Student: The target is a ferrous iron transporter FeoA-like domain-containing protein from the Bacteroidota/Chlorobiota group, and the binder is a nanobody.

Target: MRLSEAPSNVELLVCEIRTGKEGKRKLNNLGIRTDELLLKISEAKWGPILVKPLSNGNSKIAIGRGIANKIEVSYDG

Starting nanobody: QVQLVESGGGLVQAEGSLRLSCLVSGDIFSTRVVGWYRQAPGKQREFVARITSGGYITYADSVRGRFTISKDNSKKTLYLQMGSLQPEDTAVYYCRLYKRPSYWGQGTQVTVSS

The predicted pose of the binder on its target:
């Protein structure tokens, strides 16, 4: 499912990042990379999506919905 | 080709301890989420614990406080230290390397007697 559609407060596995190479590199630098975990913190209907990458104990970051629609995630029910 | 080989299972008395190991062949061990699952007879396989590439750890509620997951990147080995074991912990324990599709071990039997 897309990160924009994923439930909040569950650990999400990043399955695929469908941005261009530069977008993927920027996300990787923030700790968002394929086969790593994210925590979706809040889910506002509008505006950016707040996540916490779990790979390095990173701070919360905001992801625009356009980018979030290009990040495929899954979780263990 | 990645292979996962679990070991350390066996028969143990209730309240006992056991340490499981999972040796992972392949350079991707240190860069992936790795974890443990278990399957009791007649039940669905369930999540036990996982550790991210950066060391962030998550436990299932049923094992929190009793089990400790760890890994050694130099040995490409994932560990599960199981303490305060109860008969309901009896299951085949599987290690998982998170990928699409994930790699799974063949499992190691843990049997806890009263």
């Amino acid at each position: 499912m897309r990160l924009s559609e994923a439930p909040s407060n569950v650990e999400l596995l990043v399955c695929e990042i469908r941005t261009g190479k530069e977008g993927k590199r920027k996300l990787n630098n923030l700790g968002i990379r394929t086969d790593e975990l994210l925590l979706k913190i809040s889910e506002a209907k509008w505006g950016p999506i707040l996540v916490k990458p779990l790979s390095n104990g990173n701070s919360k970051i905001a992801i625009g919905r356009g980018i979030a629609n290009k990040i495929e995630v899954s979780y263990d029910g | 080709q990645v292979q996962l080989v679990e070991s350390g299972g066996g028969l143990v008395q209730a309240e006992g301890s056991l340490r499981l190991s999972c040796l992972v062949s392949g350079d991707i061990f240190s860069t992936r989420v790795v974890g443990w699952y278990r399957q009791a007879p007649g039940k669905q396989r369930e999540f036990v614990a996982r550790i991210t590439s950066g060391g962030y750890i998550t436990y299932a509620d049923s094992v929190r406080g009793r089990f400790t997951i760890s890994k050694d990147n130099s040995k490409k080995t994932l560990y599960l230290q199981m303490g305060s074991l109860q008969p309901e912990d009896t299951a085949v324990y599987y290690c998982r390397l998170y990928k699409r599709p994930s790699y799974w071990g063949q499992g190691t039997q843990v049997t806890v007697s009263s």

What is the site like?

Tutor: Numbering each chain sequentially, the target offers L13, C15, D35, E36, L37 and S74 on strands, with E11, L54 through G57, and D76 in loops. All structures and outcomes here come from computation, not measurement.

Student: The nanobody's R100, in CDR3, rests against the target's C15. What does R100->K do?

Tutor: Predicted affinity rises sharply, making this mutant the incumbent. Lysine keeps both the positive charge and the C15 contact, so the contacts leave the gain unexplained.

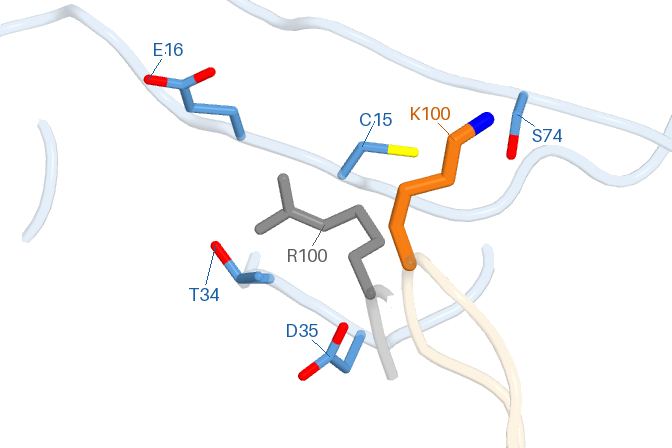
R100->K near the target's C15 and S74, with the old side chain gray, the new one orange and target residues blue. These views use one predicted model apiece and draw its polar contacts as dashes; a bond that most other predictions lack is treated as absent in the text.

Student: In CDR2, R50 forms salt bridges with the target's E11 and D76 and touches L37. What about R50->H?

Tutor: It is predicted to be severely damaging, and no reliable binding arrangement emerges. Histidine, shorter and mostly neutral, probably cannot serve those carboxylates.

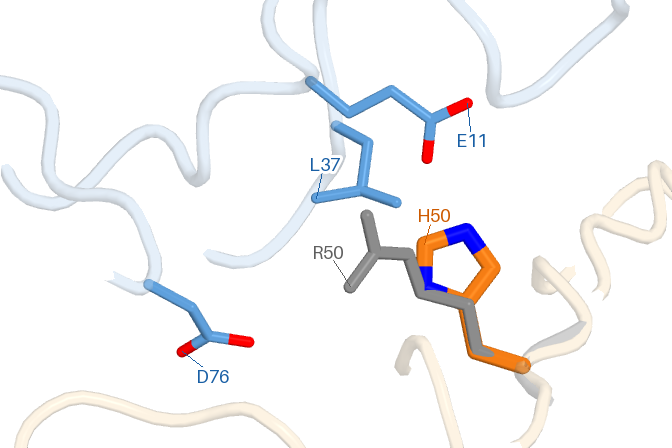
R50->H laid onto the incumbent's pose, with target E11, L37 and D76.

Student: Next is T52->P + S53->K + Y98->W. T52 hydrogen-bonds to the backbone of target L54 and touches its side chain, S53 hydrogen-bonds to E36, and Y98 lies against L13.

Tutor: The calculation strongly disfavors it, yielding no trustworthy complex. Proline removes a hydroxyl and may distort CDR2, but the swaps cannot be judged separately here.

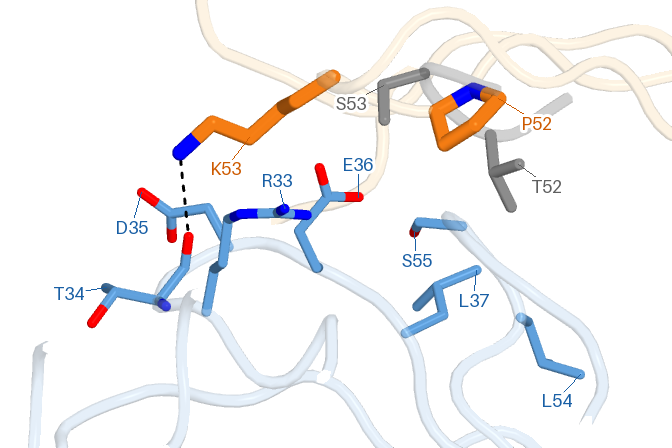
T52->P and S53->K near target E36, L54 and S55.

Student: And Y98->W alone, at that L13 contact?

Tutor: It underperforms badly in silico. Tryptophan settles on the target's L37 instead, while the nanobody's T52 loses L54 and its V33 loses E36. The larger ring may unseat neighboring loops.

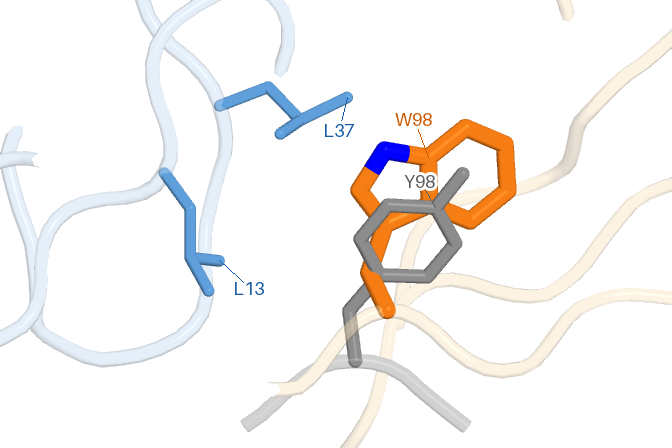
Y98->W with target L13 and L37.

Student: G54 in CDR2 makes a backbone-to-backbone hydrogen bond with the target's S55. How does G54->H fare?

Tutor: Predicted affinity is far lower, and the placement becomes uncertain. A ring may be too bulky for this close approach.

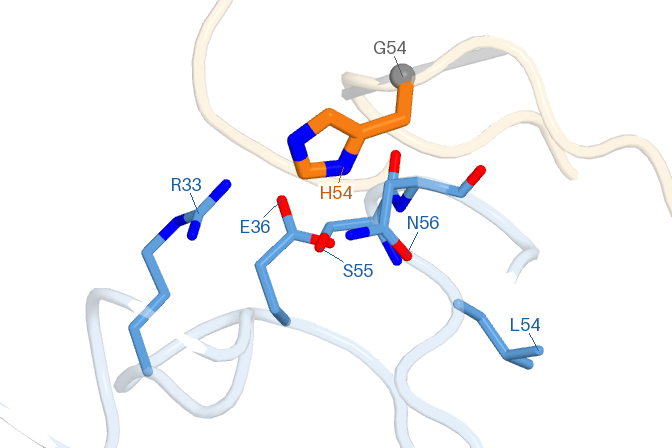
G54->H laid onto the incumbent's pose, near target L54, S55 and N56.

Student: Consider S53->T + G54->T + Y56->V. The old residues touch the target's E36, S55 and L54, respectively.

Tutor: Predicted affinity falls steeply. T53 bonds to E36, T54 bonds to the S55 backbone, and V56 leans on S55. Although Y98 gains L37 and K100 gains S74, T52 loses L54 and V33 loses E36. Giving up the target's L54 may be the cost, though no single swap can be blamed.

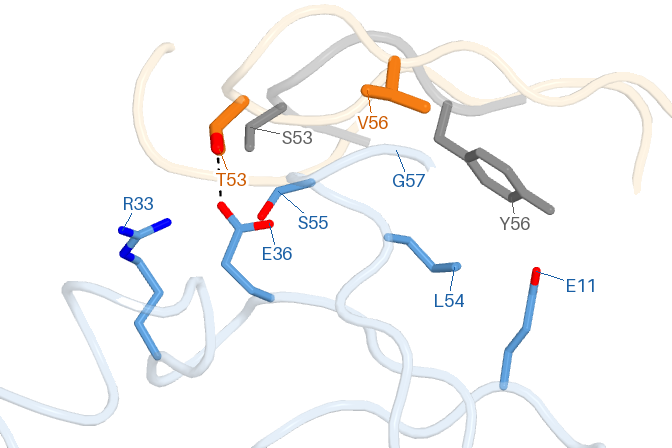
Y56->V and S53->T near target E36, L54 and S55.

Student: V33, in CDR1, nestles against the target's E36 and L37. What happens with V33->A?

Tutor: The mutant is heavily disfavored by the calculation and has no dependable docking. Trimming valine probably leaves a gap in the interface.

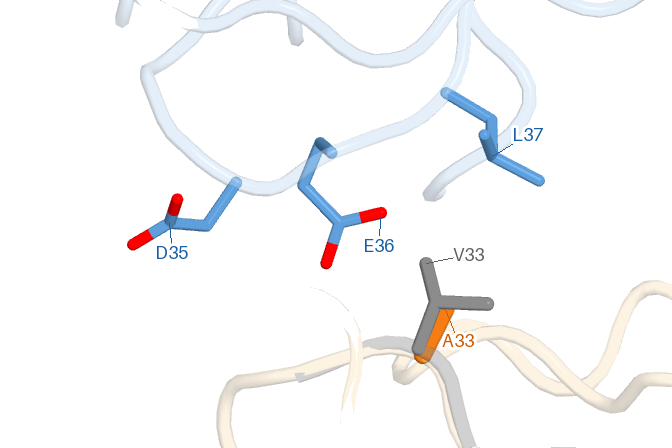
V33->A laid onto the incumbent's pose, with target D35, E36 and L37.

Student: What about Y56->T, where the tyrosine covers the target's L54?

Tutor: Predicted affinity is much lower. Threonine hydrogen-bonds to the L54 backbone, which apparently cannot replace a broad aromatic surface.

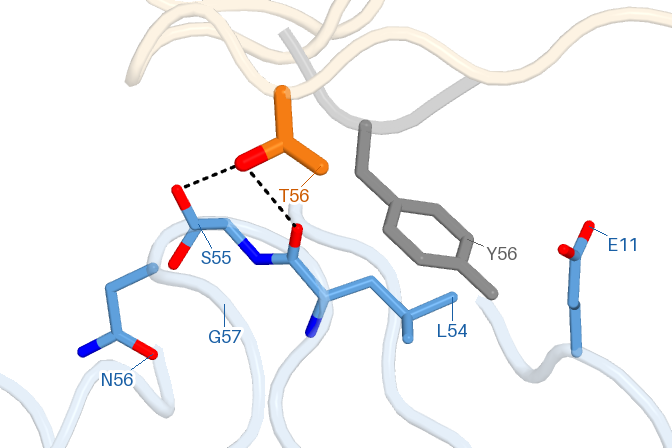
Y56->T beside target L54 through G57.

Student: T52 both bonds to and presses against the target's L54. Does T52->S matter?

Tutor: It underperforms in silico. Serine bonds to the backbones of L54 and S55 but loses the packing, suggesting that side-chain bulk counts here.

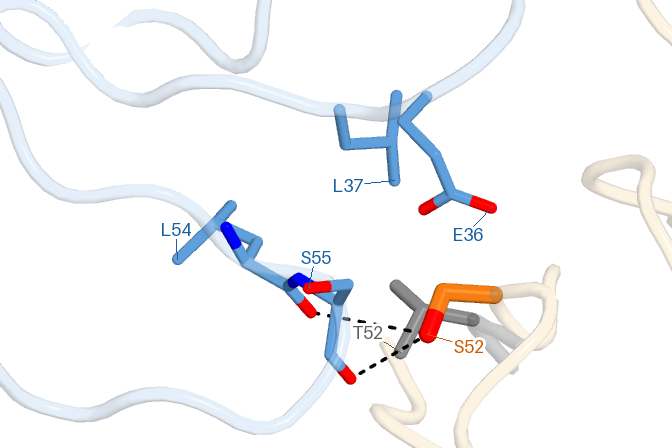
T52->S with target L37, L54 and S55.

Student: And S53->L, replacing the hydroxyl that bonds to the target's E36?

Tutor: That is predicted to be very damaging. Leucine lies against D35 and E36, bonding to E36 only through its backbone. The nanobody shifts toward S55, T52 loses L54, and framework Y37 loses D76. A greasy side chain probably suits this acidic patch poorly.

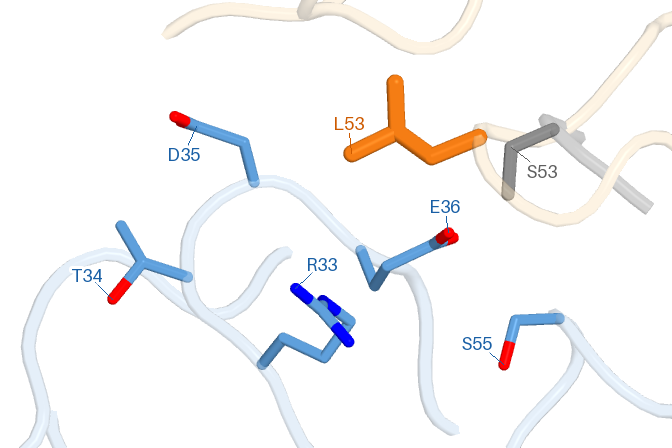
S53->L near target D35, E36 and S55.

Student: R96 in CDR3 forms a salt bridge with the target's D76. How about R96->K?

Tutor: Predicted affinity falls a long way. The bridge survives, though V33 loses the target's E36. Charge alone seems insufficient, and arginine's reach and flat, forked tip may matter.

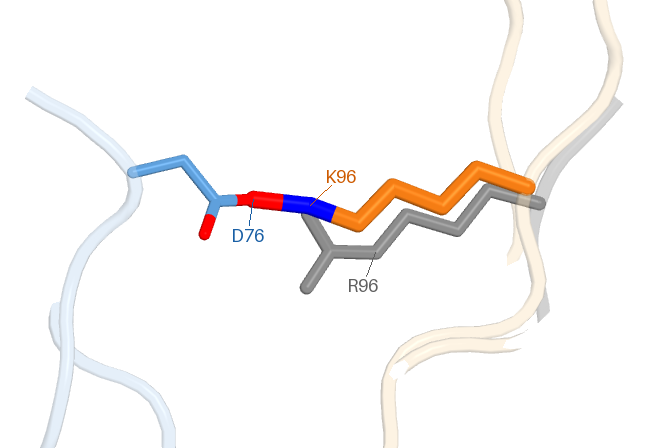
R96->K with target D76.

Student: And R96->A, at the same bridge?

Tutor: This underperforms severely in silico, with no credible complex. Alanine offers D76 neither charge nor reach.

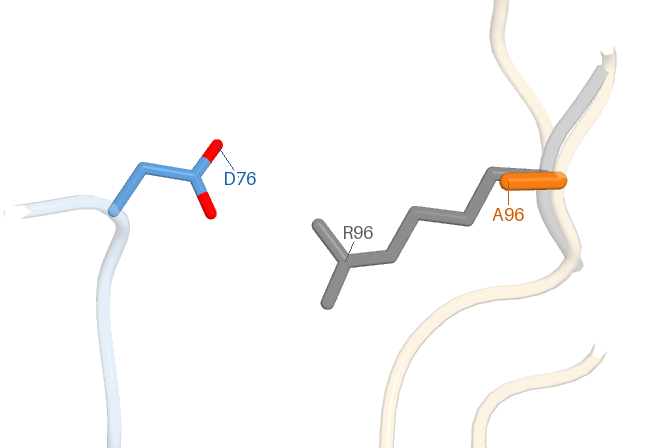
R96->A laid onto the incumbent's pose, with target D76.

Student: Now T31->D + V33->A + K100->D. T31 only grazes the target's E36, V33 meets E36 and L37, and K100 meets C15.

Tutor: The calculation strongly disfavors it and cannot place it with confidence. Added carboxylates may be repelled by the acidic site, but V33->A is already predicted to be damaging alone.

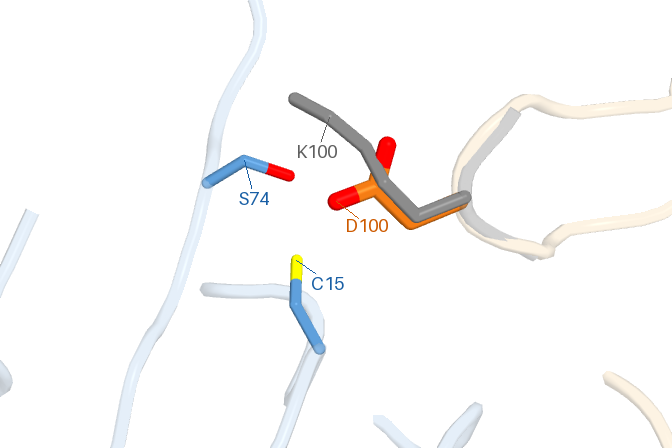
K100->D laid onto the incumbent's pose, with target C15 and S74.

Student: What about R32->H + T52->H + S53->T? In CDR1, R32 forms a salt bridge with the target's D35, while T52 holds L54 and S53 holds E36.

Tutor: It outperforms the incumbent in silico and replaces it, carrying K100 along. H32 hydrogen-bonds to D35. H52 bonds to E36 and touches L37, L54 and S55, while T53 bonds to E36 and S55. The CDR2 backbone gains bonds to S55, although V33 loses L37, Y37 loses D76 and T58 loses its bond to E11. A fuller CDR2 fit may outweigh those losses, but the credit belongs to the set.

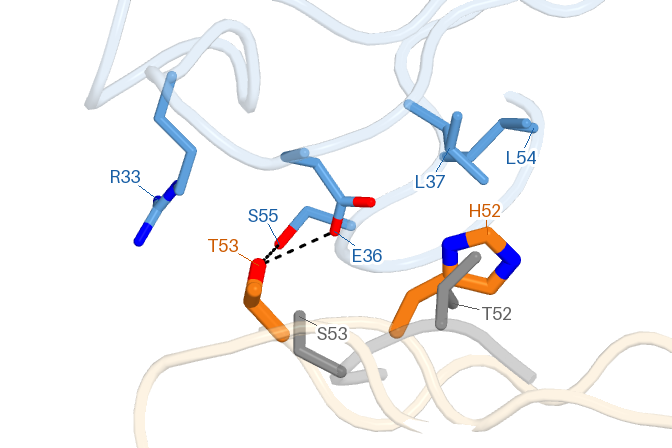
T52->H and S53->T with target E36, L37, L54 and S55.

Student: Here G54 bonds to the target's S55 through its backbone. What does G54->N do?

Tutor: Predicted affinity is higher, so this becomes the incumbent. Asparagine bonds to the S55 backbone and packs against that residue. The nanobody's Y56 trades L54 for S55, and T53 and G55 lose bonds to S55. A compact amide may fit where histidine does not, though the surrounding loop also differs now.

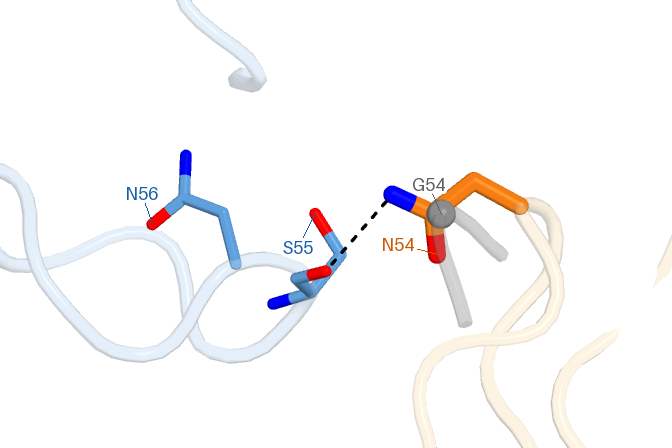
G54->N with target S55 and N56.

Student: R50 now pairs with the target's E11 and touches L37. How does R50->Y compare?

Tutor: It is predicted to be highly damaging. Tyrosine hydrogen-bonds to E11 and touches L37 and L54, but the salt bridge goes, as does one between the nanobody's K99 and D35. As with histidine, losing the positive charge is the likely problem.

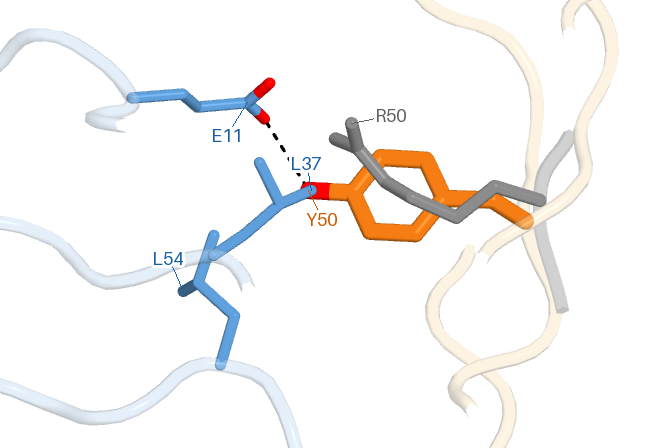
R50->Y with target E11, L37 and L54.

Student: Y56 now spans the target's S55, N56 and G57. What about Y56->H?

Tutor: Predicted affinity falls. Histidine keeps only S55, so the smaller ring seems to cover too little of the loop.

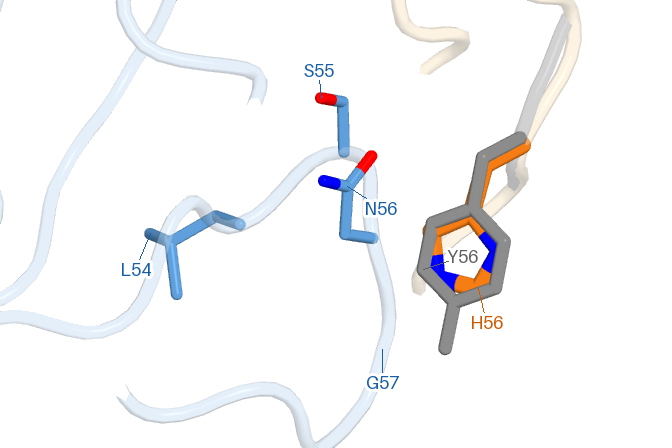
Y56->H beside target S55, N56 and G57.

Student: And R50->Y + Y56->S + Y98->S? R50 engages the target's E11 and L37, Y56 covers that loop, and Y98 now rests on L37.

Tutor: It underperforms by a wide margin in silico, with no convincing pose. A charge and two aromatic contacts disappear together, and R50->Y alone could account for the result.

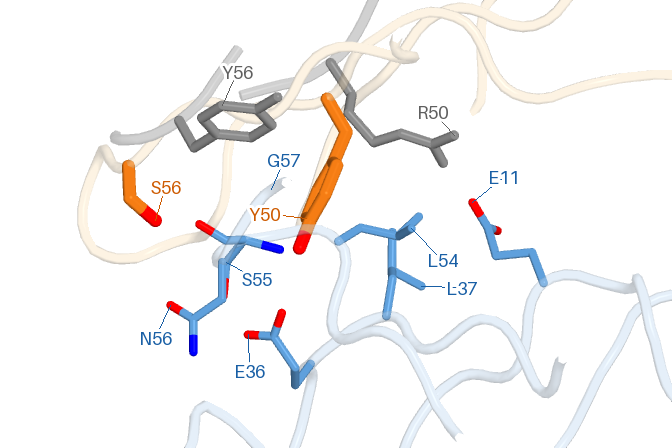
R50->Y and Y56->S near target E11, L37 and L54 through G57.

Student: Which design comes out best overall?

Tutor: The one with R32->H + T52->H + S53->T + G54->N + R100->K. Its modelled interface is confident, and its predicted affinity is far higher than the starting nanobody's.

Final nanobody: QVQLVESGGGLVQAEGSLRLSCLVSGDIFSTHVVGWYRQAPGKQREFVARIHTNGYITYADSVRGRFTISKDNSKKTLYLQMGSLQPEDTAVYYCRLYKKPSYWGQGTQVTVSS

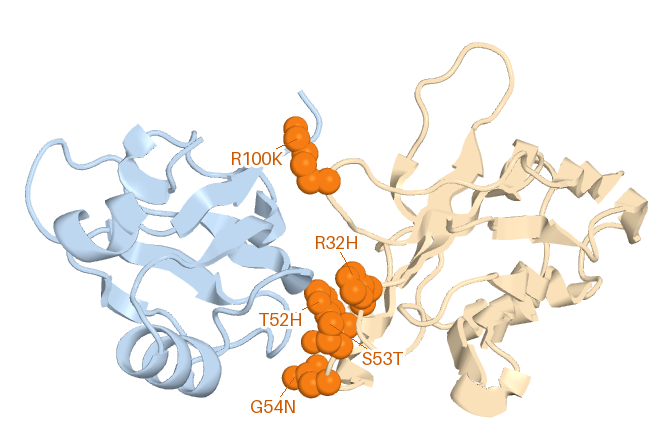
The final complex, with the target pale blue, the nanobody pale orange and the changed side chains as orange spheres.

Student: So what does this target want from a binder?

Tutor: The predictions favor arginines at nanobody positions 50 and 96, facing the target's E11 and D76. Lysine is preferred at 100, beside C15 and S74, and K99 pairs with D35. Around D35, E36 and the L54–S55 loop, they favor side chains that both hydrogen-bond and fill space: H32, H52 and T53 as a set, then N54. Packing comes from V33 against E36, Y56 over the target's loop, and Y98 on L37.

They argue against replacing either arginine, shrinking 33, 52 or 56, and putting leucine at 53, histidine at 54 or tryptophan at 98. An added hydrogen bond does not appear to repay lost charge or packing.